The binder covered a largely helical surface of a lysozyme inhibitor LprI N-terminal domain-containing protein from Hyphomicrobiaceae, where an exposed tryptophan lay beside a stretch rich in arginine and lysine. Nothing was tested at the bench, and all structures and changes in binding are a model's predictions.

Target sequence: MIKMFYARSVIRPTAVAVLLALSTSAMTVSSAQAASHPSFNCRYADHITEYAICSSYWLGKLDRRMAYWFRKSMIRARHFGYARQERHEQRAWLRQRKACGGYKKCIARKYRQRIRILRNRATHV

Starting minibinder, 64 residues: MNYKKGLSEKERIKLFKKLYPIALKEAKEEAEKKGIPFDKKARWKAEDAFKDWFYENFLPDDNQ

A model of the two together, with the target as the first chain:
Amino acid sequence: MIKMFYARSVIRPTAVAVLLALSTSAMTVSSAQAASHPSFNCRYADHITEYAICSSYWLGKLDRRMAYWFRKSMIRARHFGYARQERHEQRAWLRQRKACGGYKKCIARKYRQRIRILRNRATHV
Amino acid sequence: MNYKKGLSEKERIKLFKKLYPIALKEAKEEAEKKGIPFDKKARWKAEDAFKDWFYENFLPDDNQ
């Protein structure tokens, strides 16, 4: 297993950015940063959690994986007659994700946990 | 954790792509050494373990 040889203590910069009220969050990832491509349209993001997802390559990737497994689980749920319950659970999970606010590791943990649940449900495991 | 603050996002992606197949190879070799099949579920478990480790150590999140 890969060791933690890359760990270093660094001074954390404190950045307070005053932005003009004109911004809805557009993806502003520069050429030095990989873009986020979640399953939802980032032009319509309107909460700090969605802003964090839209600004992170990793969270965008996790969102696409979650959306994929949700679609697979919904195929099974419709076939076996529990589609309403599956949709209800997904909406409840979205509220749990929202409770992370903008904390990217919290959001990533919610996604990984949900992906495992949906994958197991979609594949009978 | 402020782990890997000196890496760019592209460097983190490159690191993930380099380490991911190594982690799976190690998990497969460990299963073979123990005589345990490395089936789809075992592969998913290894992938999950690597991703849990990688995201906790390399996801940039200065506000946690």

At the start, the target's Trp58 was surrounded by Glu9, Arg12, Ile13 and Phe16 from the binder's first helix, Phe54 and Tyr55 from its second, and Leu59 from the loop that followed. The second helix also presented Asp48, Asp52 and Glu56 to a row of target arginines: Arg109, Arg112, Arg116 and Arg119. Each candidate was made from, and compared with, the working design, meaning the best one up to that point.

## Candidate 1: Glu9Phe/Asp62Trp

Glu9Phe/Asp62Trp was predicted to bind far worse than the start. In the binder's first helix, Glu9 had rested against target Gln33 and hydrogen-bonded to Trp58, while Asp62, in the binder's tail, had no regular partner. A phenylalanine side chain cannot make that hydrogen bond, which may have mattered, but the candidate had no reliable pose and neither swap was tested alone.

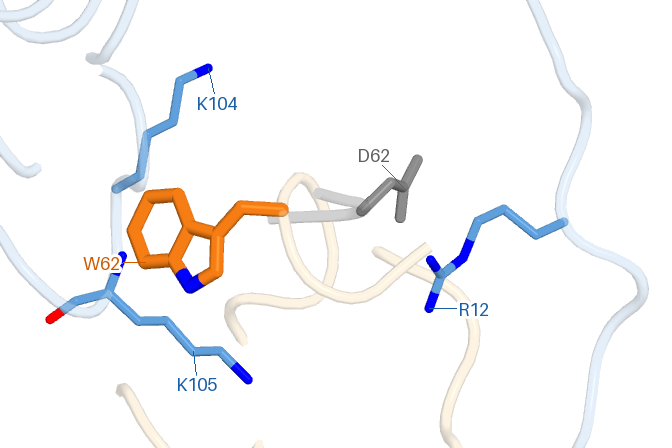
Asp62Trp is overlaid on the earlier pose, with the old side chain gray, the new one orange, and target Arg12, Lys104 and Lys105 blue. The close-ups each come from a single predicted structure, whose polar contacts are dashed; the description keeps to bonds found in a majority of the models.

## Candidate 2: Tyr3Val/Glu9Asp/Asp52Glu

By the score, Tyr3Val/Glu9Asp/Asp52Glu was far inferior. Binder Tyr3, in the opening loop, had made no lasting contact. The other swaps kept their charge but altered their reach, shortening the acid beside target Trp58 and lengthening the one that formed salt bridges with target Arg112 and Arg116. Either could have spoiled the geometry, though the complex was too uncertain to tell.

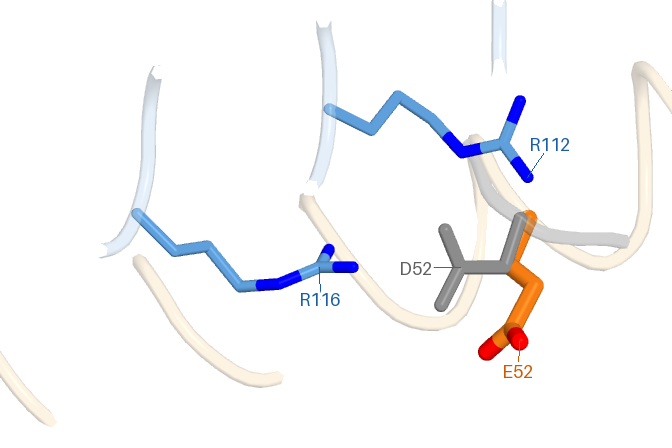
Asp52Glu is placed on the earlier pose beside target Arg112 and Arg116.

## Candidate 3: Phe16Met

The single swap Phe16Met made predicted binding much worse. The ring of Phe16, in the binder's first helix, had lain against target Trp58, and without it no dependable pose emerged. Methionine is also hydrophobic, but it is flexible and lacks a flat face, which suggested that this position needed an aromatic ring.

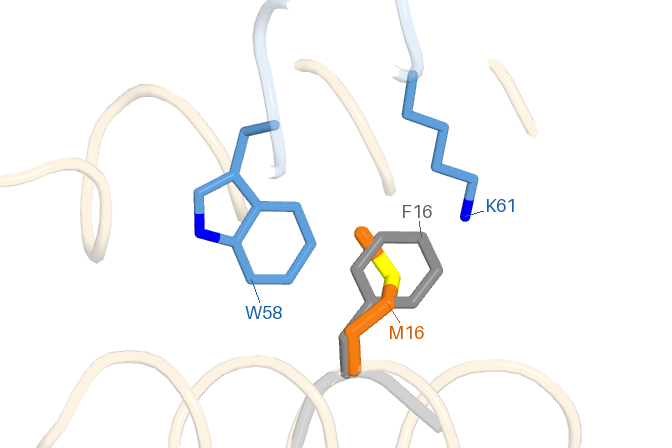
Phe16Met is shown on the earlier pose with target Trp58 and Lys61.

## Candidate 4: Tyr3Trp/Glu56Asn

Tyr3Trp/Glu56Asn came out far inferior by the score. Glu56, late in the binder's second helix, had formed salt bridges with target Arg109 and Arg112, along with a backbone hydrogen bond to Lys105. Shorter, neutral asparagine cannot keep those bridges. That was a plausible cause, although the pose was unresolved and the bulkier residue at binder position 3 could also have contributed.

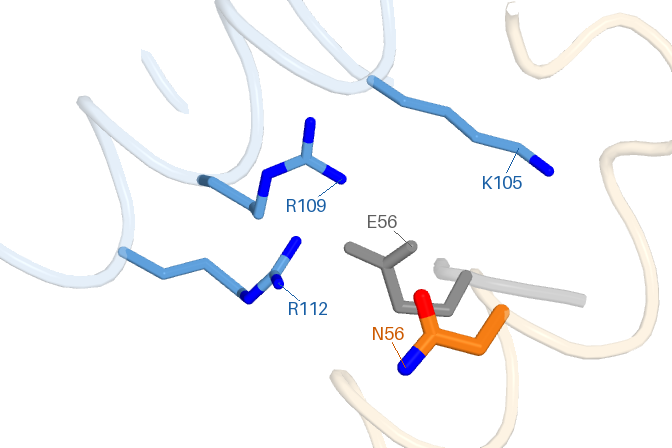
Glu56Asn is superimposed on the earlier pose among target Lys105, Arg109 and Arg112.

## Candidate 5: Lys14Ala

Lys14Ala left predicted binding about the same, and the start remained the working design. Neither side chain at this position in the binder's first helix engaged the target consistently. The pose moved, and binder Asp52 stopped packing against target Arg112, at no evident cost.

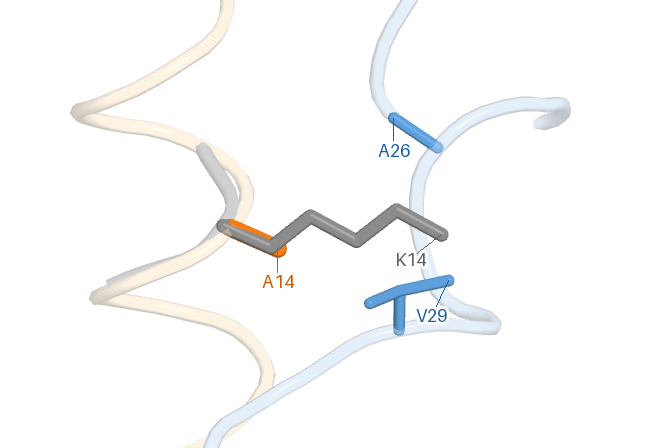
Lys14Ala appears with target Ala26 and Val29, the old binder overlaid on the new pose.

## Candidate 6: Phe16Ile/Glu26Val/Gln64Glu

With Phe16Ile/Glu26Val/Gln64Glu, the design was predicted to bind far worse. In the binder, Glu26 of the first helix had lacked a regular partner, and the terminal Gln64 had only grazed target Tyr103 and Lys104. Exchanging the ring beside target Trp58 for branched isoleucine was the likeliest cause, given the methionine result, but no trustworthy structure was available to support that reading.

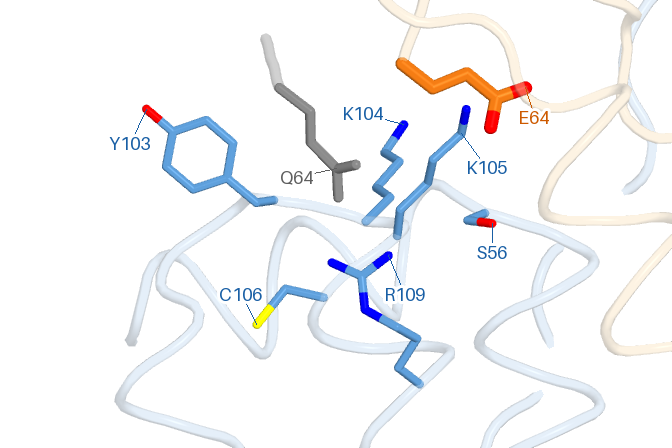
Gln64Glu is set on the earlier pose near target Tyr103, Lys104, Lys105 and Arg109.

## Candidate 7: Glu9Ala/Phe16Glu/Asp48Ser

Glu9Ala/Phe16Glu/Asp48Ser was inferior by the score, and by a wide margin. The swaps removed the binder's hydrogen-bonding group at position 9, put a charge where a ring had met target Trp58, and took away the second-helix acid paired with target Arg119. Any of these might have done harm, and the binder could not be placed with confidence.

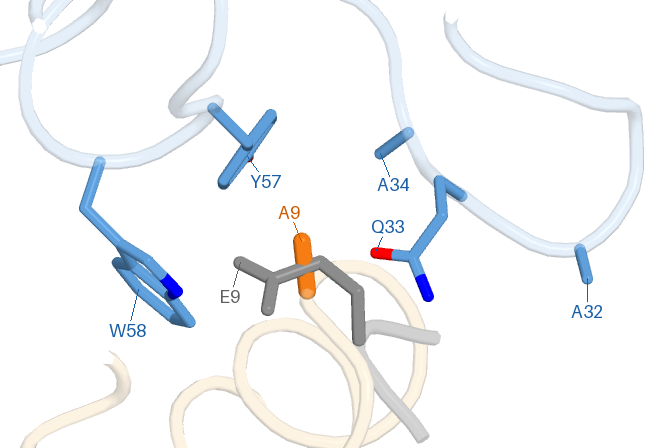
Glu9Ala is drawn on the earlier pose with target Gln33, Ala34, Tyr57 and Trp58.

## Candidate 8: Met1Arg/Phe54Leu

Predicted binding was far worse for Met1Arg/Phe54Leu, so the starting sequence stayed in place. The binder's first residue had no persistent contact, whereas Phe54 in its second helix had pressed against target Trp58. Leucine may have been too small or the wrong shape to replace that ring, though the pose was uncertain and the added arginine could not be excluded as a cause.

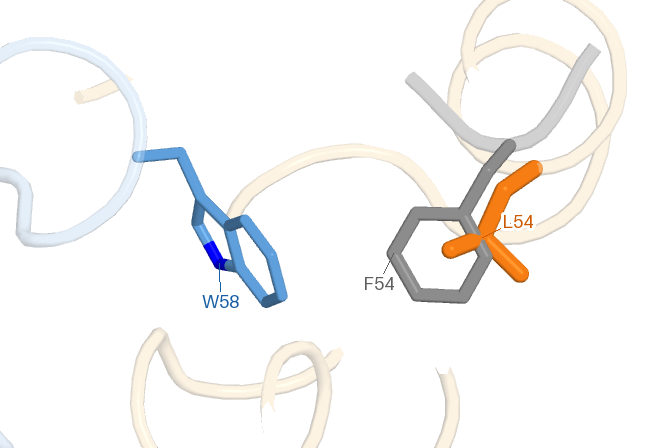
Phe54Leu is overlaid on the earlier pose next to target Trp58.

## Candidate 9: Arg12Lys/Phe16Tyr

Arg12Lys/Phe16Tyr was predicted to bind better and became the working design. Both positions in the binder's first helix stayed against target Trp58, and Tyr16 also reached target Lys61. Tyrosine keeps the aromatic ring and adds a hydroxyl, which may suit a polar rim. As the pose adjusted, packing was lost between binder Asp52 and target Arg112, and between binder Glu56 and target Arg109. The gain could not be assigned to either swap alone.

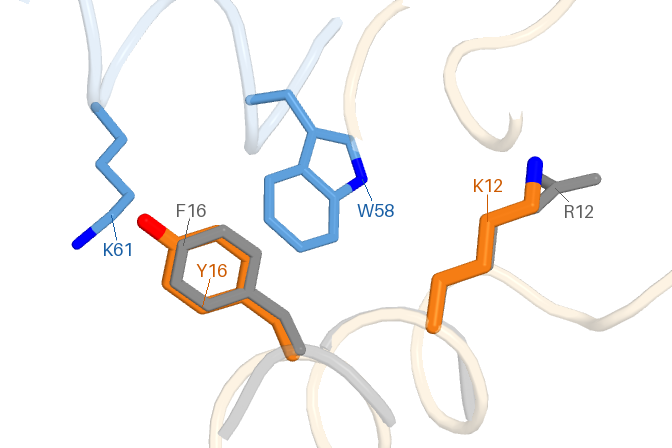
Arg12Lys/Phe16Tyr is shown with target Trp58 and Lys61, the old binder superimposed on the new pose.

## Candidate 10: Lys12Gln

Lys12Gln was superior by the score and was carried forward along with Tyr16. Binder Lys12 had simply leaned on target Trp58, while glutamine kept that contact and added a hydrogen bond to it. In the shifted pose, binder Glu9 gave up its own bond to Trp58, bonded instead to the backbone of target Ala34 and Tyr57, and packed against Tyr57. Binder Tyr16 lost touch with target Lys61, as did binder Leu59 with target Lys104. The neutral amide probably helped through this rearranged hydrogen bonding, and perhaps by removing a positive charge facing a basic target.

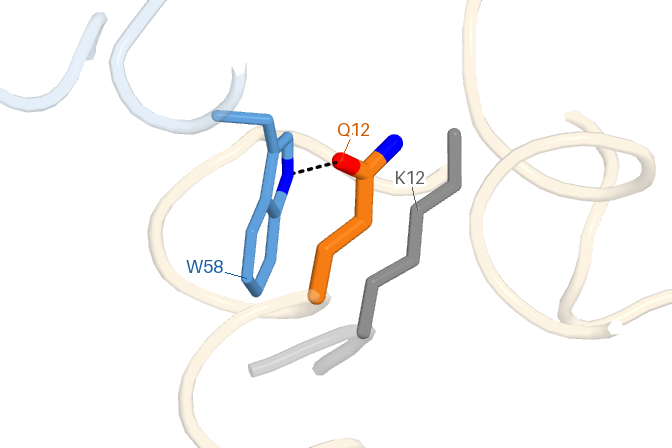
Lys12Gln is seen beside target Trp58.

## Candidate 11: Leu59Ile

Leu59Ile scored about level with the working design and was not kept. In the loop after the binder's second helix, leucine had touched target Trp58 and Lys105, and isoleucine touched Trp58 and Lys104. The pose moved, separating binder Pro60 from target Lys104, breaking the salt bridge from binder Asp61 to target Lys105, and ending the packing of binder Asp62 against target Tyr103. Either hydrophobic isomer seemed adequate, and those tail contacts apparently carried little weight.

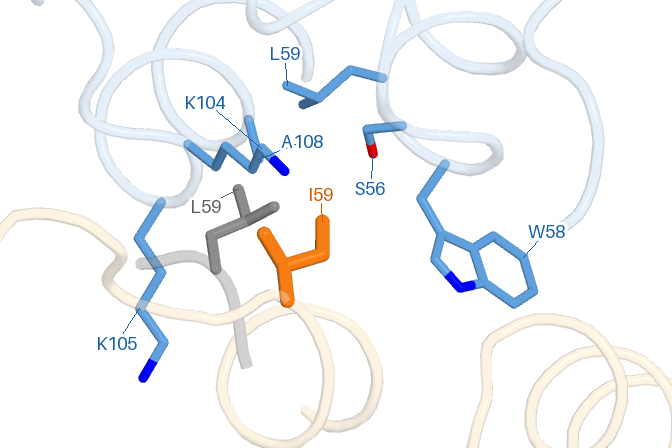
Leu59Ile is shown among target Ser56, Trp58, Lys104, Lys105 and Ala108.

## Candidate 12: Lys28Val

Lys28Val made essentially no difference to predicted binding, and the working design kept its lysine. Although the pose shifted, neither residue at this site in the binder's first helix had a stable target contact, which probably explained the tolerance.

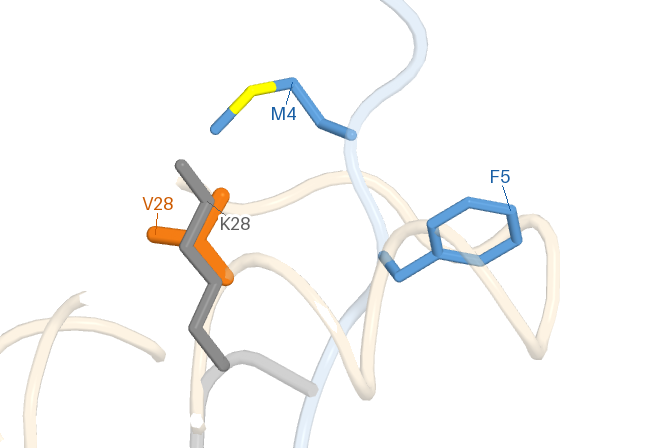
Lys28Val is drawn with target Met4 and Phe5.

## Candidate 13: Ile22Asp

By the score, Ile22Asp was roughly equal to the working design, and it was set aside. Ile22 in the binder's first helix had rested on target Val18, away from the main site, and aspartate found no regular partner. The altered pose also brought binder Lys51 close to the similarly charged target Arg65. Neither change carried a visible net penalty.

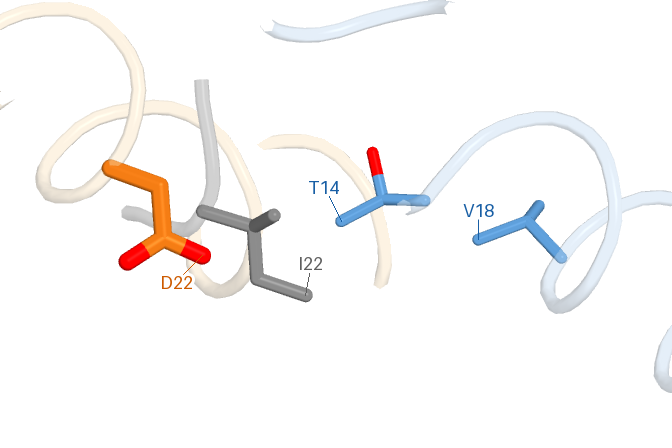
Ile22Asp appears with target Thr14 and Val18.

## Candidate 14: Phe54Gln

Phe54Gln was predicted to bind far worse. A flexible polar amide replaced the ring that the binder's second helix had held against target Trp58, and no convincing pose remained. Because this swap came alone, it pointed directly to position 54 and, together with the leucine candidate, suggested a need for an aromatic side chain there.

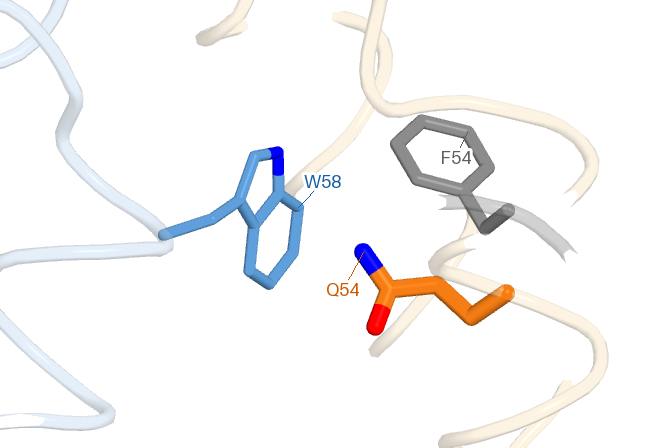
Phe54Gln is shown next to target Trp58.

## Candidate 15: Gln12Tyr/Asp48Glu

Gln12Tyr/Asp48Glu proved greatly inferior by the score and was dropped. Binder Gln12 had hydrogen-bonded to target Trp58, while binder Asp48 had lain against target Arg116 and paired with Arg119. Tyrosine may have crowded the tryptophan, or the longer acid may have fitted the arginines poorly. With no reliable pose, the cause stayed open.

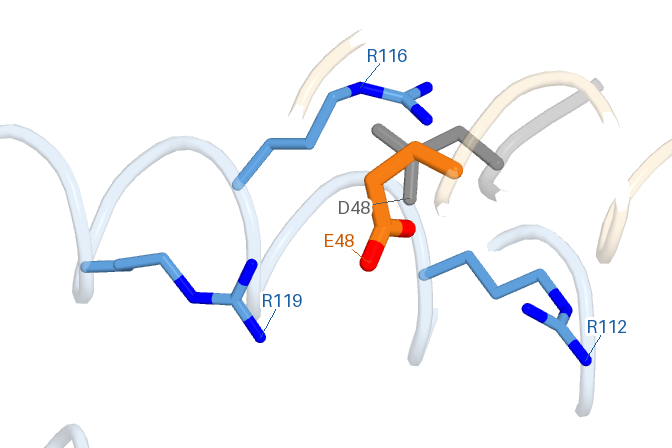
Asp48Glu is pictured with target Arg112, Arg116 and Arg119.

## Candidate 16: Lys51Asp/Phe54Trp/Asp62Asn

Better binding was predicted for Lys51Asp/Phe54Trp/Asp62Asn, and all three swaps were kept. In the binder's second helix, Lys51 had only brushed target Arg112, whereas Asp51 formed a salt bridge with target Arg65. Binder Trp54 maintained the contact with target Trp58 using a larger ring. In the tail, binder Asp62 had by then acquired packing against target Tyr103 and Lys105, hydrogen bonds to the backbone of Lys105 and Cys106, and a salt bridge with Arg109. Asparagine merely skimmed target Gly102, Tyr103 and Lys104.

The new pose also gave binder Asp48 a salt bridge with target Arg116 and set binder Tyr55 against target Ala108. The charge reversal and larger ring may have outweighed the lost tail contacts, but no swap was isolated.

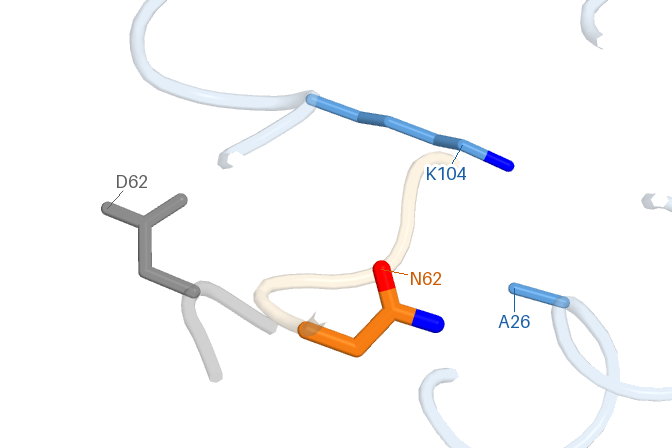
Asp62Asn is shown with target Ala26 and Lys104, the old binder laid over the new pose.

## The resulting design

Candidate 16 was the best overall and was predicted to bind far better than the start, with a confidently modelled interface. Relative to the starting binder, it carried Arg12Gln/Phe16Tyr/Lys51Asp/Phe54Trp/Asp62Asn.

Final sequence: MNYKKGLSEKEQIKLYKKLYPIALKEAKEEAEKKGIPFDKKARWKAEDAFDDWWYENFLPDNNQ

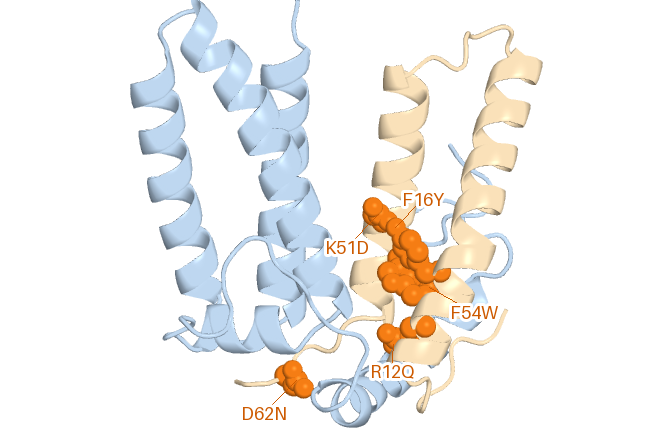
The whole final complex is shown with the target pale blue, the binder pale orange, and side chains that differ from the start as orange spheres.

## What the target wanted

The predictions favored a close fit around target Trp58, with aromatic rings at binder positions 16 and 54. Tyrosine and tryptophan filled these in the best design, and every candidate that lost either ring fared far worse. Binder Ile13, Tyr55 and a leucine or isoleucine at 59 completed the hydrophobic cluster. At its edge, glutamine was preferred to lysine at binder position 12, and binder Glu9 bonded to the target's backbone.

Against the target's arginines, the predictions favored an acidic second helix. Binder Asp48 paired with target Arg116 and Arg119, Asp51 with target Arg65, Asp52 with target Arg112 and Arg116, and Glu56 with target Arg109 and Arg112. Binder Trp44, never varied, covered target Trp69, Arg119 and Thr123 nearby.

The clearest thing to avoid was a nonaromatic side chain at binder position 16 or 54. Neutralizing or resizing the binder's acids at 9, 48, 52 and 56, or placing tyrosine at 12, also looked risky, though that evidence came only from combined swaps. The swaps at binder positions 14, 22 and 28, away from the tryptophan and the arginines, offered no predicted gain.